# Minibinder variants against ribosomal protein uS5

An exposed phenylalanine on a β-strand marks this site on bacterial uS5, a protein of the small ribosomal subunit. Around it, strands and a neighbouring helix form a hydrophobic surface with a charged rim. All structures and binding effects below were predicted by computation, and experiments might show otherwise.

Target sequence: MAAAGGRGGRGGRGRGREEERSPYEEKVVAINRVAKVVKGGRRFSFTALVVVGDGEGTVGVGYGKAKEVPAAIQKGVEEGKKNLFKVPMIQRTIVHEVTARDDAGWVVLKPAAPGTGVIAGGPMRAVLESAGIGDVLAKSMGTANALNVVGATVSALKSLRWPEEVARLRDVELEEILPRKMLENMKAPTDA

Starting binder, 94 residues: DSDLSDEELQALFEAALQFFIDKLKDSDDPHEKKLRKALKKFKGRNFPNFDGVEGVRNTLELVFLSAYDPGDDPDAEEKFERELERLWREFQSQ

Modelled complex:
């Protein structure tokens, strides 16, 4: 964390190798081997599905391919960082219920009360937790393929809209748009 | 082993990884030297949803496969899996 002026110094967390440290945590959700047919025979490559997120509302997903697994992971990390997006959240849950599909993937995400936790299958859980969602009900309906499930989860999260945006666009009050349970969560005193 | 948490499975992966890196430290075999380098690249990687202990072993298998080129040796995958099985058993026996 040292400033640029500490370049030659040795202090706390500002050491040289740590200057490359990302604020995003990286999770490797899936690795697969892929056979390629080329002149002269068969070659193998690897794919890596990677989720990156700050745990504070920003998340991204990447899909890397390389001849070696570590390189595939790193390509997935870099793609995930290029694909970062913000998730609208209130009190550690998503702002409204959403359903999305991506190819054969089909997911439903529902807001949940504080203390519920992330109720999700592994691939969806990785995305949701990386985004910083602490309370959510999630269900995968369709393929168990991690790539499609994660893709659908990302699509669902990207479709979330702040309630104030929806109300403004439709020229109505928030109470006319939101489910009663969500309105109660928004109006309840935080930790009071 | 079937009741391990995600955090315990991650720790198991890291312990196995380090055990293999140490076991291969003095090898003169070019393939084992390449394997050791590949294993080192996995230090610090987070795998949040291993499918039990077998999932940890299967992930290590993919690391092993990435270090061996099956090009001119049609039996490379089988030899490689047998070597992983042997090393994995050695790890588990300690």
């Amino acid at each position: 964390m040292a400033a640029a002026g500490g370049r030659g110094g040795r202090g706390g967390r500002g050491r040289g190798r740590e200057e490359e440290r990302s604020p995003y945590e990286e999770k490797v959700v899936a690795i697969n081997r892929v056979a390629k047919v080329v002149k002269g025979g068969r070659r193998f490559s690897f794919t890596a599905l990677v989720v990156v997120g700050d745990g504070e509302g920003t998340v991204g997903v990447g899909y890397g391919k390389a001849k070696e697994v570590p390189a595939a992971i790193q390509k997935g990390v870099e793609e995930g960082k290029k694909n970062l997006f913000k998730v609208p959240m209130i009190q550690r849950t998503i702002v409204h219920e959403v359903t999305a599909r991506d190819d054969a993937g089909w997911v439903v995400l529902k807001p949940a009360a504080p203390g519920t936790g992330v109720i999700a299958g592994g691939p969806m859980r990785a995305v949701l937790e990386s985004a910083g969602i602490g309370d959510v009900l999630a269900k995968s309906m369709g393929t168990a393929n991690a790539l499609n499930v994660v893709g659908a989860t990302v699509s669902a999260l990207k479709s979330l809209r702040w309630p104030e945006e929806v109300a403004r666009l439709r020229d109505v009050e928030l109470e006319e748009i939101l489910p009663r349970k969500m309105l109660e969560n928004m109006k309840a005193p935080t930790d009071a | 082993d079937s009741d391990l948490s995600d955090e315990e499975l991650q720790a198991l992966f890291e312990a196995a990884l380090q055990f293999f890196i140490d076991k291969l430290k003095d090898s003169d075999d070019p393939h084992e030297k390449k394997l050791r380098k590949a294993l080192k690249k996995f230090k610090g990687r987070n795998f949040p949803n291993f499918d039990g202990v077998e999932g940890v072993r299967n992930t290590l298998e993919l690391v092993f496969l990435s270090a061996y080129d099956p090009g001119d040796d049609p039996d490379a995958e089988e030899k490689f899996e047998r070597e992983l099985e042997r090393l994995w058993r050695e790890f588990q026996s300690q």

## Round 1: R45V + F47D

The binder loop mutations R45V + F47D were predicted to be strongly deleterious relative to the start. Arg45 had formed a salt bridge with target Glu26, rested on Ile73 and hydrogen-bonded to Gln74, while Phe47 had covered target Val28 and Ile31. The variant could not be placed reliably, perhaps because it removed a charge pair and brought a carboxylate to a hydrophobic patch.

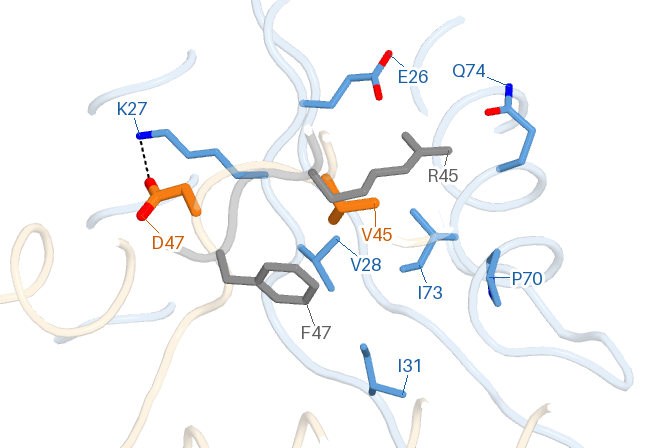
R45V + F47D near target Glu26, Val28, Ile31 and Ile73, with old side chains gray, new ones orange and target residues blue. These views use one predicted model apiece and draw its polar contacts as dashes; a bond that most other predictions lack is treated as absent in the text.

## Round 2: S66M + E77W

S66M + E77W was predicted to be severely damaging. Ser66, in binder helix 3, had touched target Phe46, Glu68 and Val69, and Glu77, in helix 4, had paired with target Arg33. Tryptophan cannot form that salt bridge, but no dependable complex emerged, and neither mutation could be singled out.

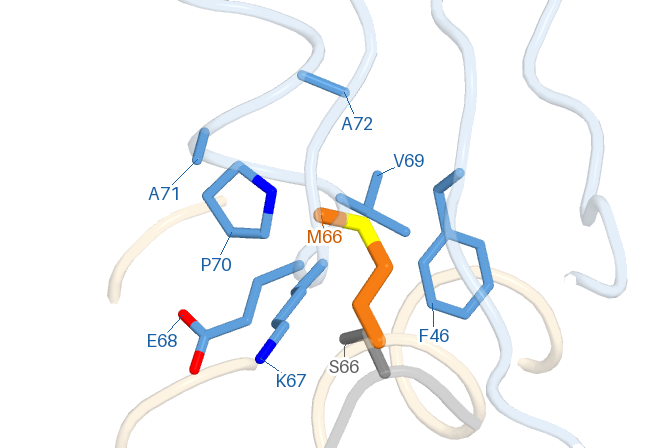
S66M, overlaid on the earlier pose, with target Phe46, Glu68 and Val69.

## Round 3: L65A

The prediction for L65A was neutral, and the start was retained. In binder helix 3, alanine still reached target Phe46 but not Arg33. Binder Lys41 also lost its salt bridge to target Glu68. Neither lost contact appeared essential.

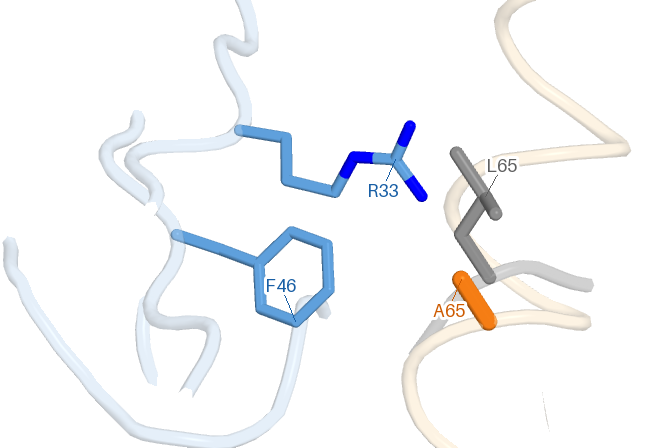
L65A beside target Arg33 and Phe46.

## Round 4: F47Y

F47Y was predicted to be highly deleterious. It added only a hydroxyl to the binder ring lying on target Val28 and Ile31, yet left no credible binding mode. That patch may offer neither room nor a hydrogen-bond partner for a polar group.

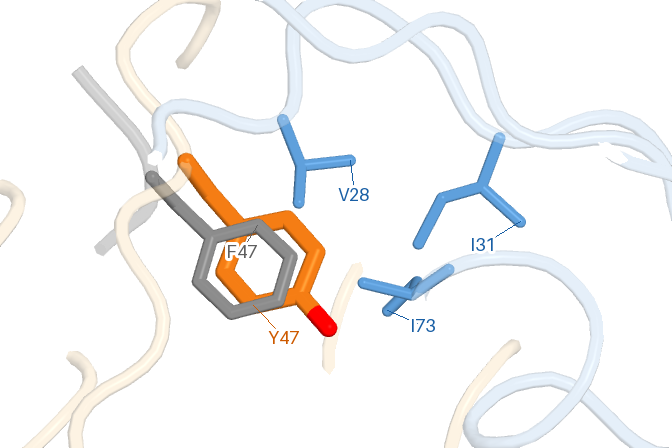
F47Y with target Val28, Ile31 and Ile73.

## Round 5: P48N + N49L

Together, P48N + N49L were predicted to be damaging. In the binder loop, Pro48 had leaned on target Lys27, while Asn49 had only grazed target Val28, Val29 and Gly122. The variant's placement was uncertain. Losing proline's rigidity may have loosened the loop, though that was not tested alone.

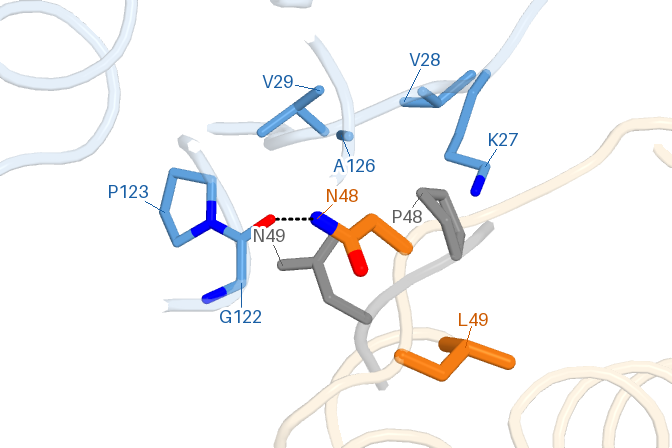
P48N + N49L near target Lys27, Val28, Val29 and Gly122.

## Round 6: S66Y

A strongly deleterious effect was predicted for S66Y. The binder's serine had fitted against target Phe46, Glu68 and Val69, and tyrosine gave no convincing complex. A broad, rigid ring probably did not fit there.

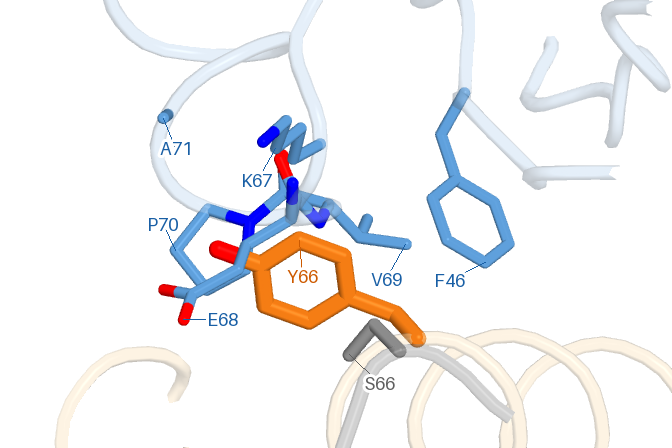
S66Y, superimposed on the earlier pose, among target Phe46, Glu68 and Val69.

## Round 7: K41L + N49M

K41L + N49M was predicted to be very damaging. Lys41, in binder helix 2, had paired with target Glu68 and contacted target Pro70, whereas binder Asn49 had been peripheral. The lost charge may have mattered, but without a trustworthy pose the cause remained open.

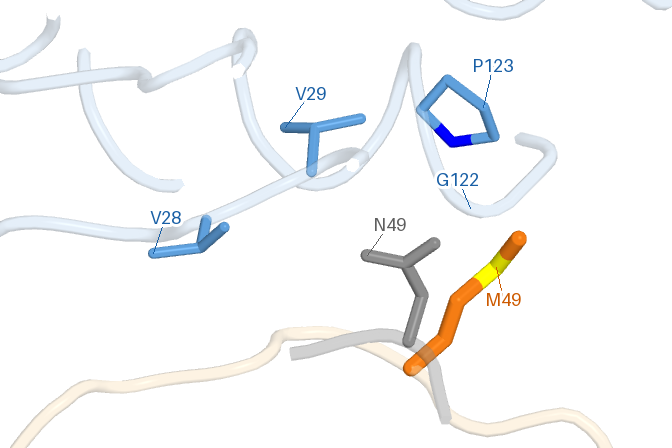
N49M near target Val28, Val29 and Gly122.

## Round 8: N46V

N46V was predicted to be beneficial, and this variant became the best design so far. The binder loop kept its backbone hydrogen bond to target Val28, and valine added packing against target Lys27. A β-branched residue may suit this strand-like pairing. Elsewhere, binder Asp6 and Glu77 gained salt bridges to target Arg125 and Arg42, respectively, and binder Pro48 reached target Ala126. Binder Lys41 parted from target Glu68, and binder Pro70 from target Phe44.

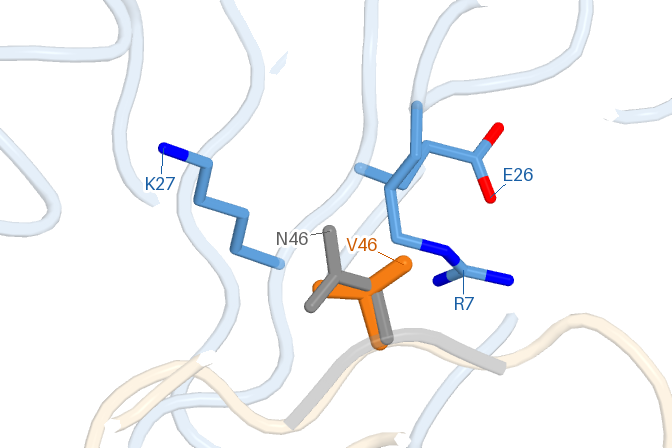
N46V beside target Glu26 and Lys27.

## Round 9: K41D + R45Y

Added to the N46V design, K41D + R45Y was predicted to be deleterious. Tyr45 lay against target Val28 and Ile73 but could not replace arginine's salt bridge to Glu26. Asp41 scarcely reached target Pro70, where lysine had packed. Binder Pro70 regained target Phe44, while Ser66 lost target Val69. The new packing apparently did not offset the losses.

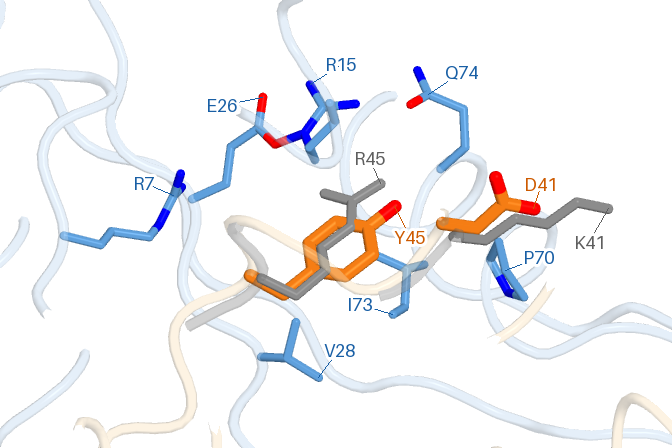
K41D + R45Y with target Glu26, Val28, Pro70 and Ile73.

## Round 10: R45W

R45W was predicted to be severely damaging. Binder Arg45 had engaged target Glu26 and Ile73, and with tryptophan no reliable arrangement was found. The position seemed to need arginine's combination of a charged tip and a flexible aliphatic stem.

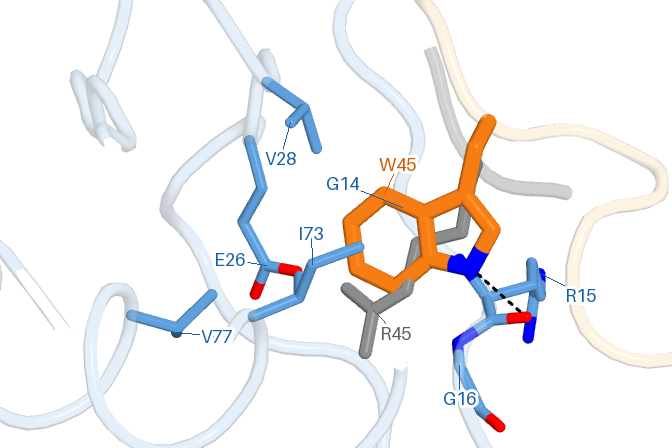
R45W near target Glu26, Val28, Ile73 and Val77.

## Round 11: L65A + D69L + F80Y

L65A + D69L + F80Y was predicted to be highly advantageous, and all three mutations were carried forward. Binder Asp69 (helix 3) and Phe80 (helix 4) had made no consistent target contact. Now Leu69 packed against target Arg33 and Phe44, and Tyr80 hydrogen-bonded to Arg33. Ala65 retained only target Phe46, and binder Glu77 lost target Arg42. Since L65A alone had been neutral, the two new contact points probably supplied the gain, in unknown shares.

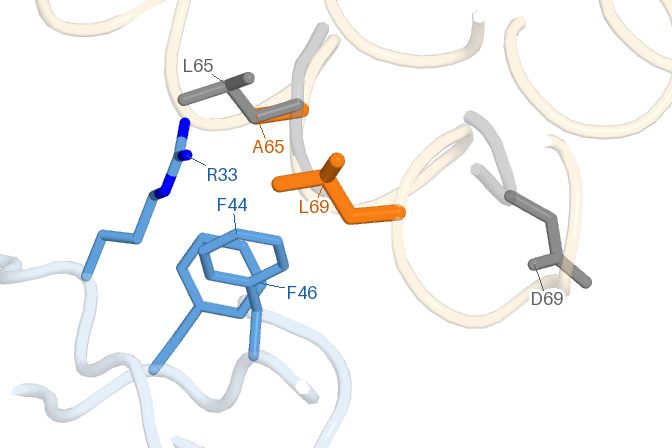
L65A + D69L against target Arg33, Phe44 and Phe46.

## Round 12: F42M + P70D

Predicted to be beneficial, F42M + P70D joined the best design so far. In binder helix 2, Met42 covered target Val69, Pro70 and Ile73, as phenylalanine had. In the loop after helix 3, Asp70 settled against target Lys67, which proline had only brushed, although it also neared the like charge of Glu68. Binder Lys34 gained a salt bridge to target Glu68, Ala38 met target Pro70, and Leu62 met target Phe46, while Leu69 left target Arg33. The benefit may have come from this wider resettling.

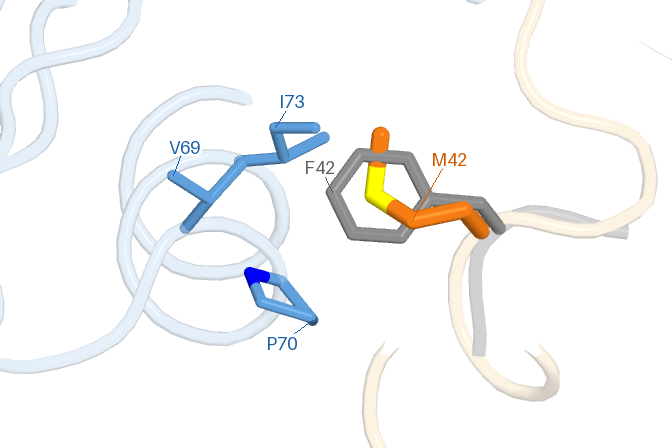
F42M over target Val69, Pro70 and Ile73.

## Round 13: K41Q

K41Q was predicted to be tolerated but was not adopted. Glutamine rested on target Pro70 just as lysine had, suggesting that the binder did not need a positive charge there.

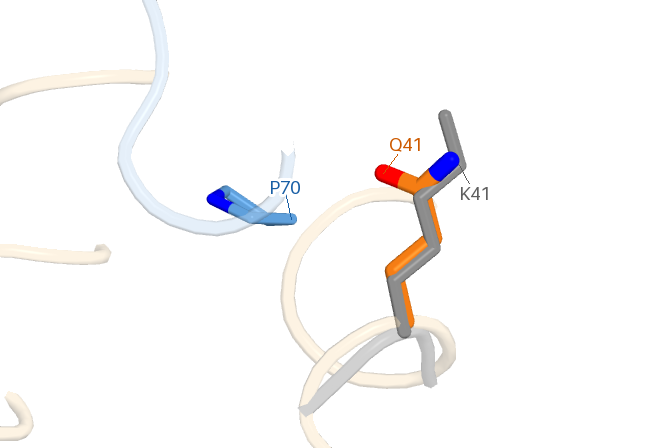
K41Q next to target Pro70.

## Round 14: D6E + K41L + Y80W

The prediction for D6E + K41L + Y80W was strongly deleterious. Glu6, in binder helix 1, kept the salt bridge to target Arg125, and Leu41 stayed on target Pro70, but Trp80 lost tyrosine's hydrogen bond to target Arg33. Binder Arg45 and Phe47 formed backbone hydrogen bonds with target Val28, and Phe47 reached target Lys27. Meanwhile Arg45 left target Ile73 and Gln74, and Met42 left target Pro70. Either the missing hydrogen bond or this apparent shift could have been responsible.

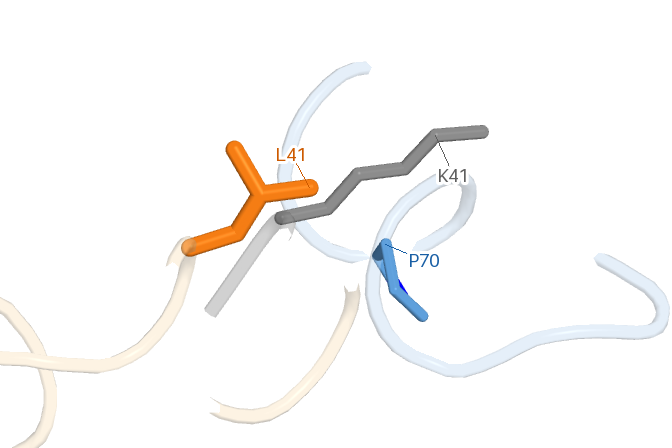
K41L next to target Pro70.

## Round 15: A38S + A65L

A38S + A65L was predicted to be neutral and was set aside. Ser38, in binder helix 2, only skimmed target Pro70, where alanine had packed. Leu65 regained target Arg33, but binder Tyr80 lost its hydrogen bond there, and Leu62 and Ser66 lost target Phe46 and Val69, respectively. Gains and losses may have cancelled.

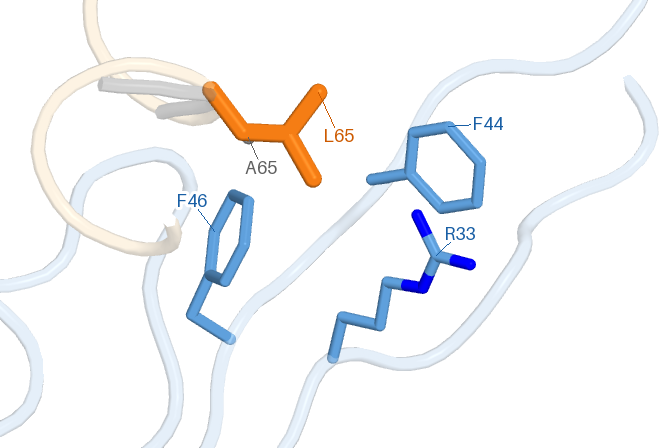
A65L with target Arg33, Phe44 and Phe46.

## Round 16: S66M

On its own, S66M was predicted to be tolerated, and serine stayed. Methionine gave up a hydrogen bond to the backbone of target Val69 but kept serine's packing partners and added target Pro70. Binder Leu69 regained target Arg33 and Asp72 paired with target Arg43, while the contacts that binder Lys34, Ala38 and Leu62 had gained in round 12 disappeared. A flexible chain may fit where tyrosine did not. This cast suspicion on E77W in round 2, although the background differed.

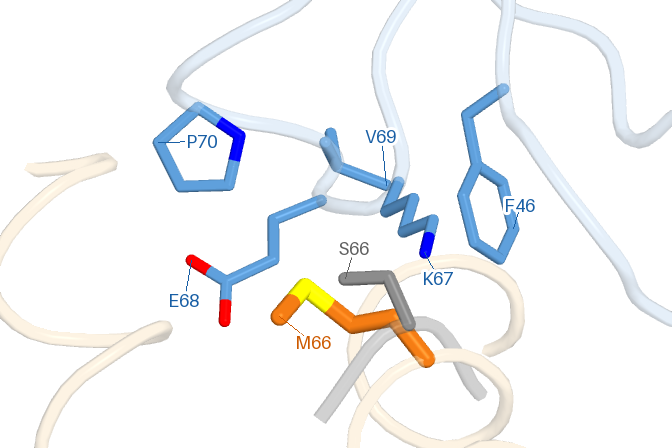
S66M among target Phe46, Glu68, Val69 and Pro70.

## Round 17: F47W + S66K

F47W + S66K was predicted to be highly damaging, with no well-defined complex. Tryptophan may have been too large for the place of binder Phe47 on target Val28 and Ile31. Alternatively, lysine may have buried a charge beside target Phe46 and Val69.

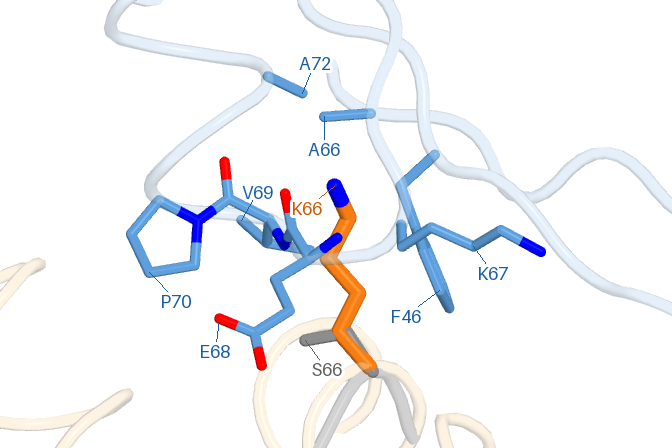
S66K, overlaid on the earlier pose, near target Phe46, Glu68 and Val69.

## Round 18: V46A + P48F + S66R

A severely deleterious effect was predicted for V46A + P48F + S66R, and the binder could not be positioned with confidence. Replacing Val46 and Pro48 may have unsettled the loop along target Lys27 and Val28, and Arg66 may have crowded target Phe46 and Val69. These effects could not be separated.

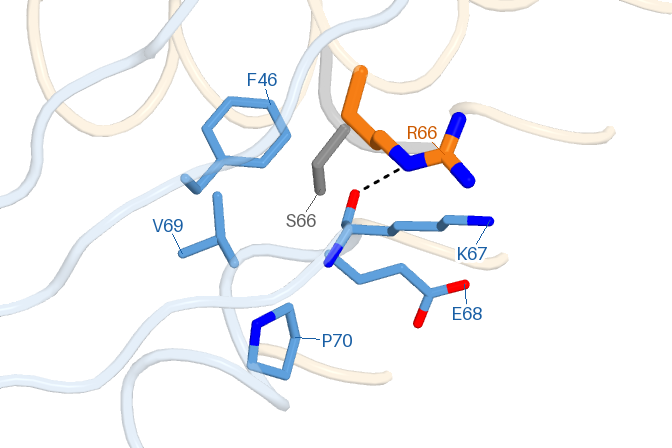
S66R beside target Phe46, Glu68 and Val69.

## The final design and the preferences of uS5

The best design overall came from round 12 and carried F42M + N46V + L65A + D69L + P70D + F80Y. This set was predicted to be strongly beneficial relative to the start, with a confidently modelled interface.

Final binder: DSDLSDEELQALFEAALQFFIDKLKDSDDPHEKKLRKALKKMKGRVFPNFDGVEGVRNTLELVFASAYLDGDDPDAEEKYERELERLWREFQSQ

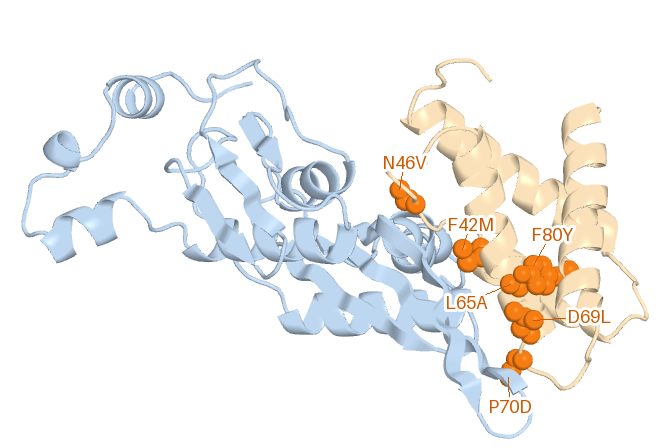
The final complex, with the target pale blue, the binder pale orange and side chains that differ from the start as orange spheres.

In the binder loop, the predictions favoured arginine at 45 for target Glu26 and Ile73, valine at 46 with its backbone bonded to target Val28, and phenylalanine at 47 on target Val28 and Ile31. Proline at 48, against target Lys27, was also preferred, though it was never changed alone.

Around the binder helices, they favoured hydrophobic cover with polar partners at the rim: Met42 on target Val69, Pro70 and Ile73, Leu69 on target Phe44, Asp70 by target Lys67, and Glu77 and Tyr80 on target Arg33. Support for these came only from combined mutations. Near target Phe46, binder position 65 accepted alanine or leucine, and 66 accepted serine or methionine. Position 41 took lysine or glutamine.

The clearest changes for a binder to avoid, according to the predictions, were tryptophan at 45 and tyrosine at 47 or 66. Every other replacement at 45, 47 or 48, and lysine or arginine at 66, also fared poorly, though always alongside other mutations.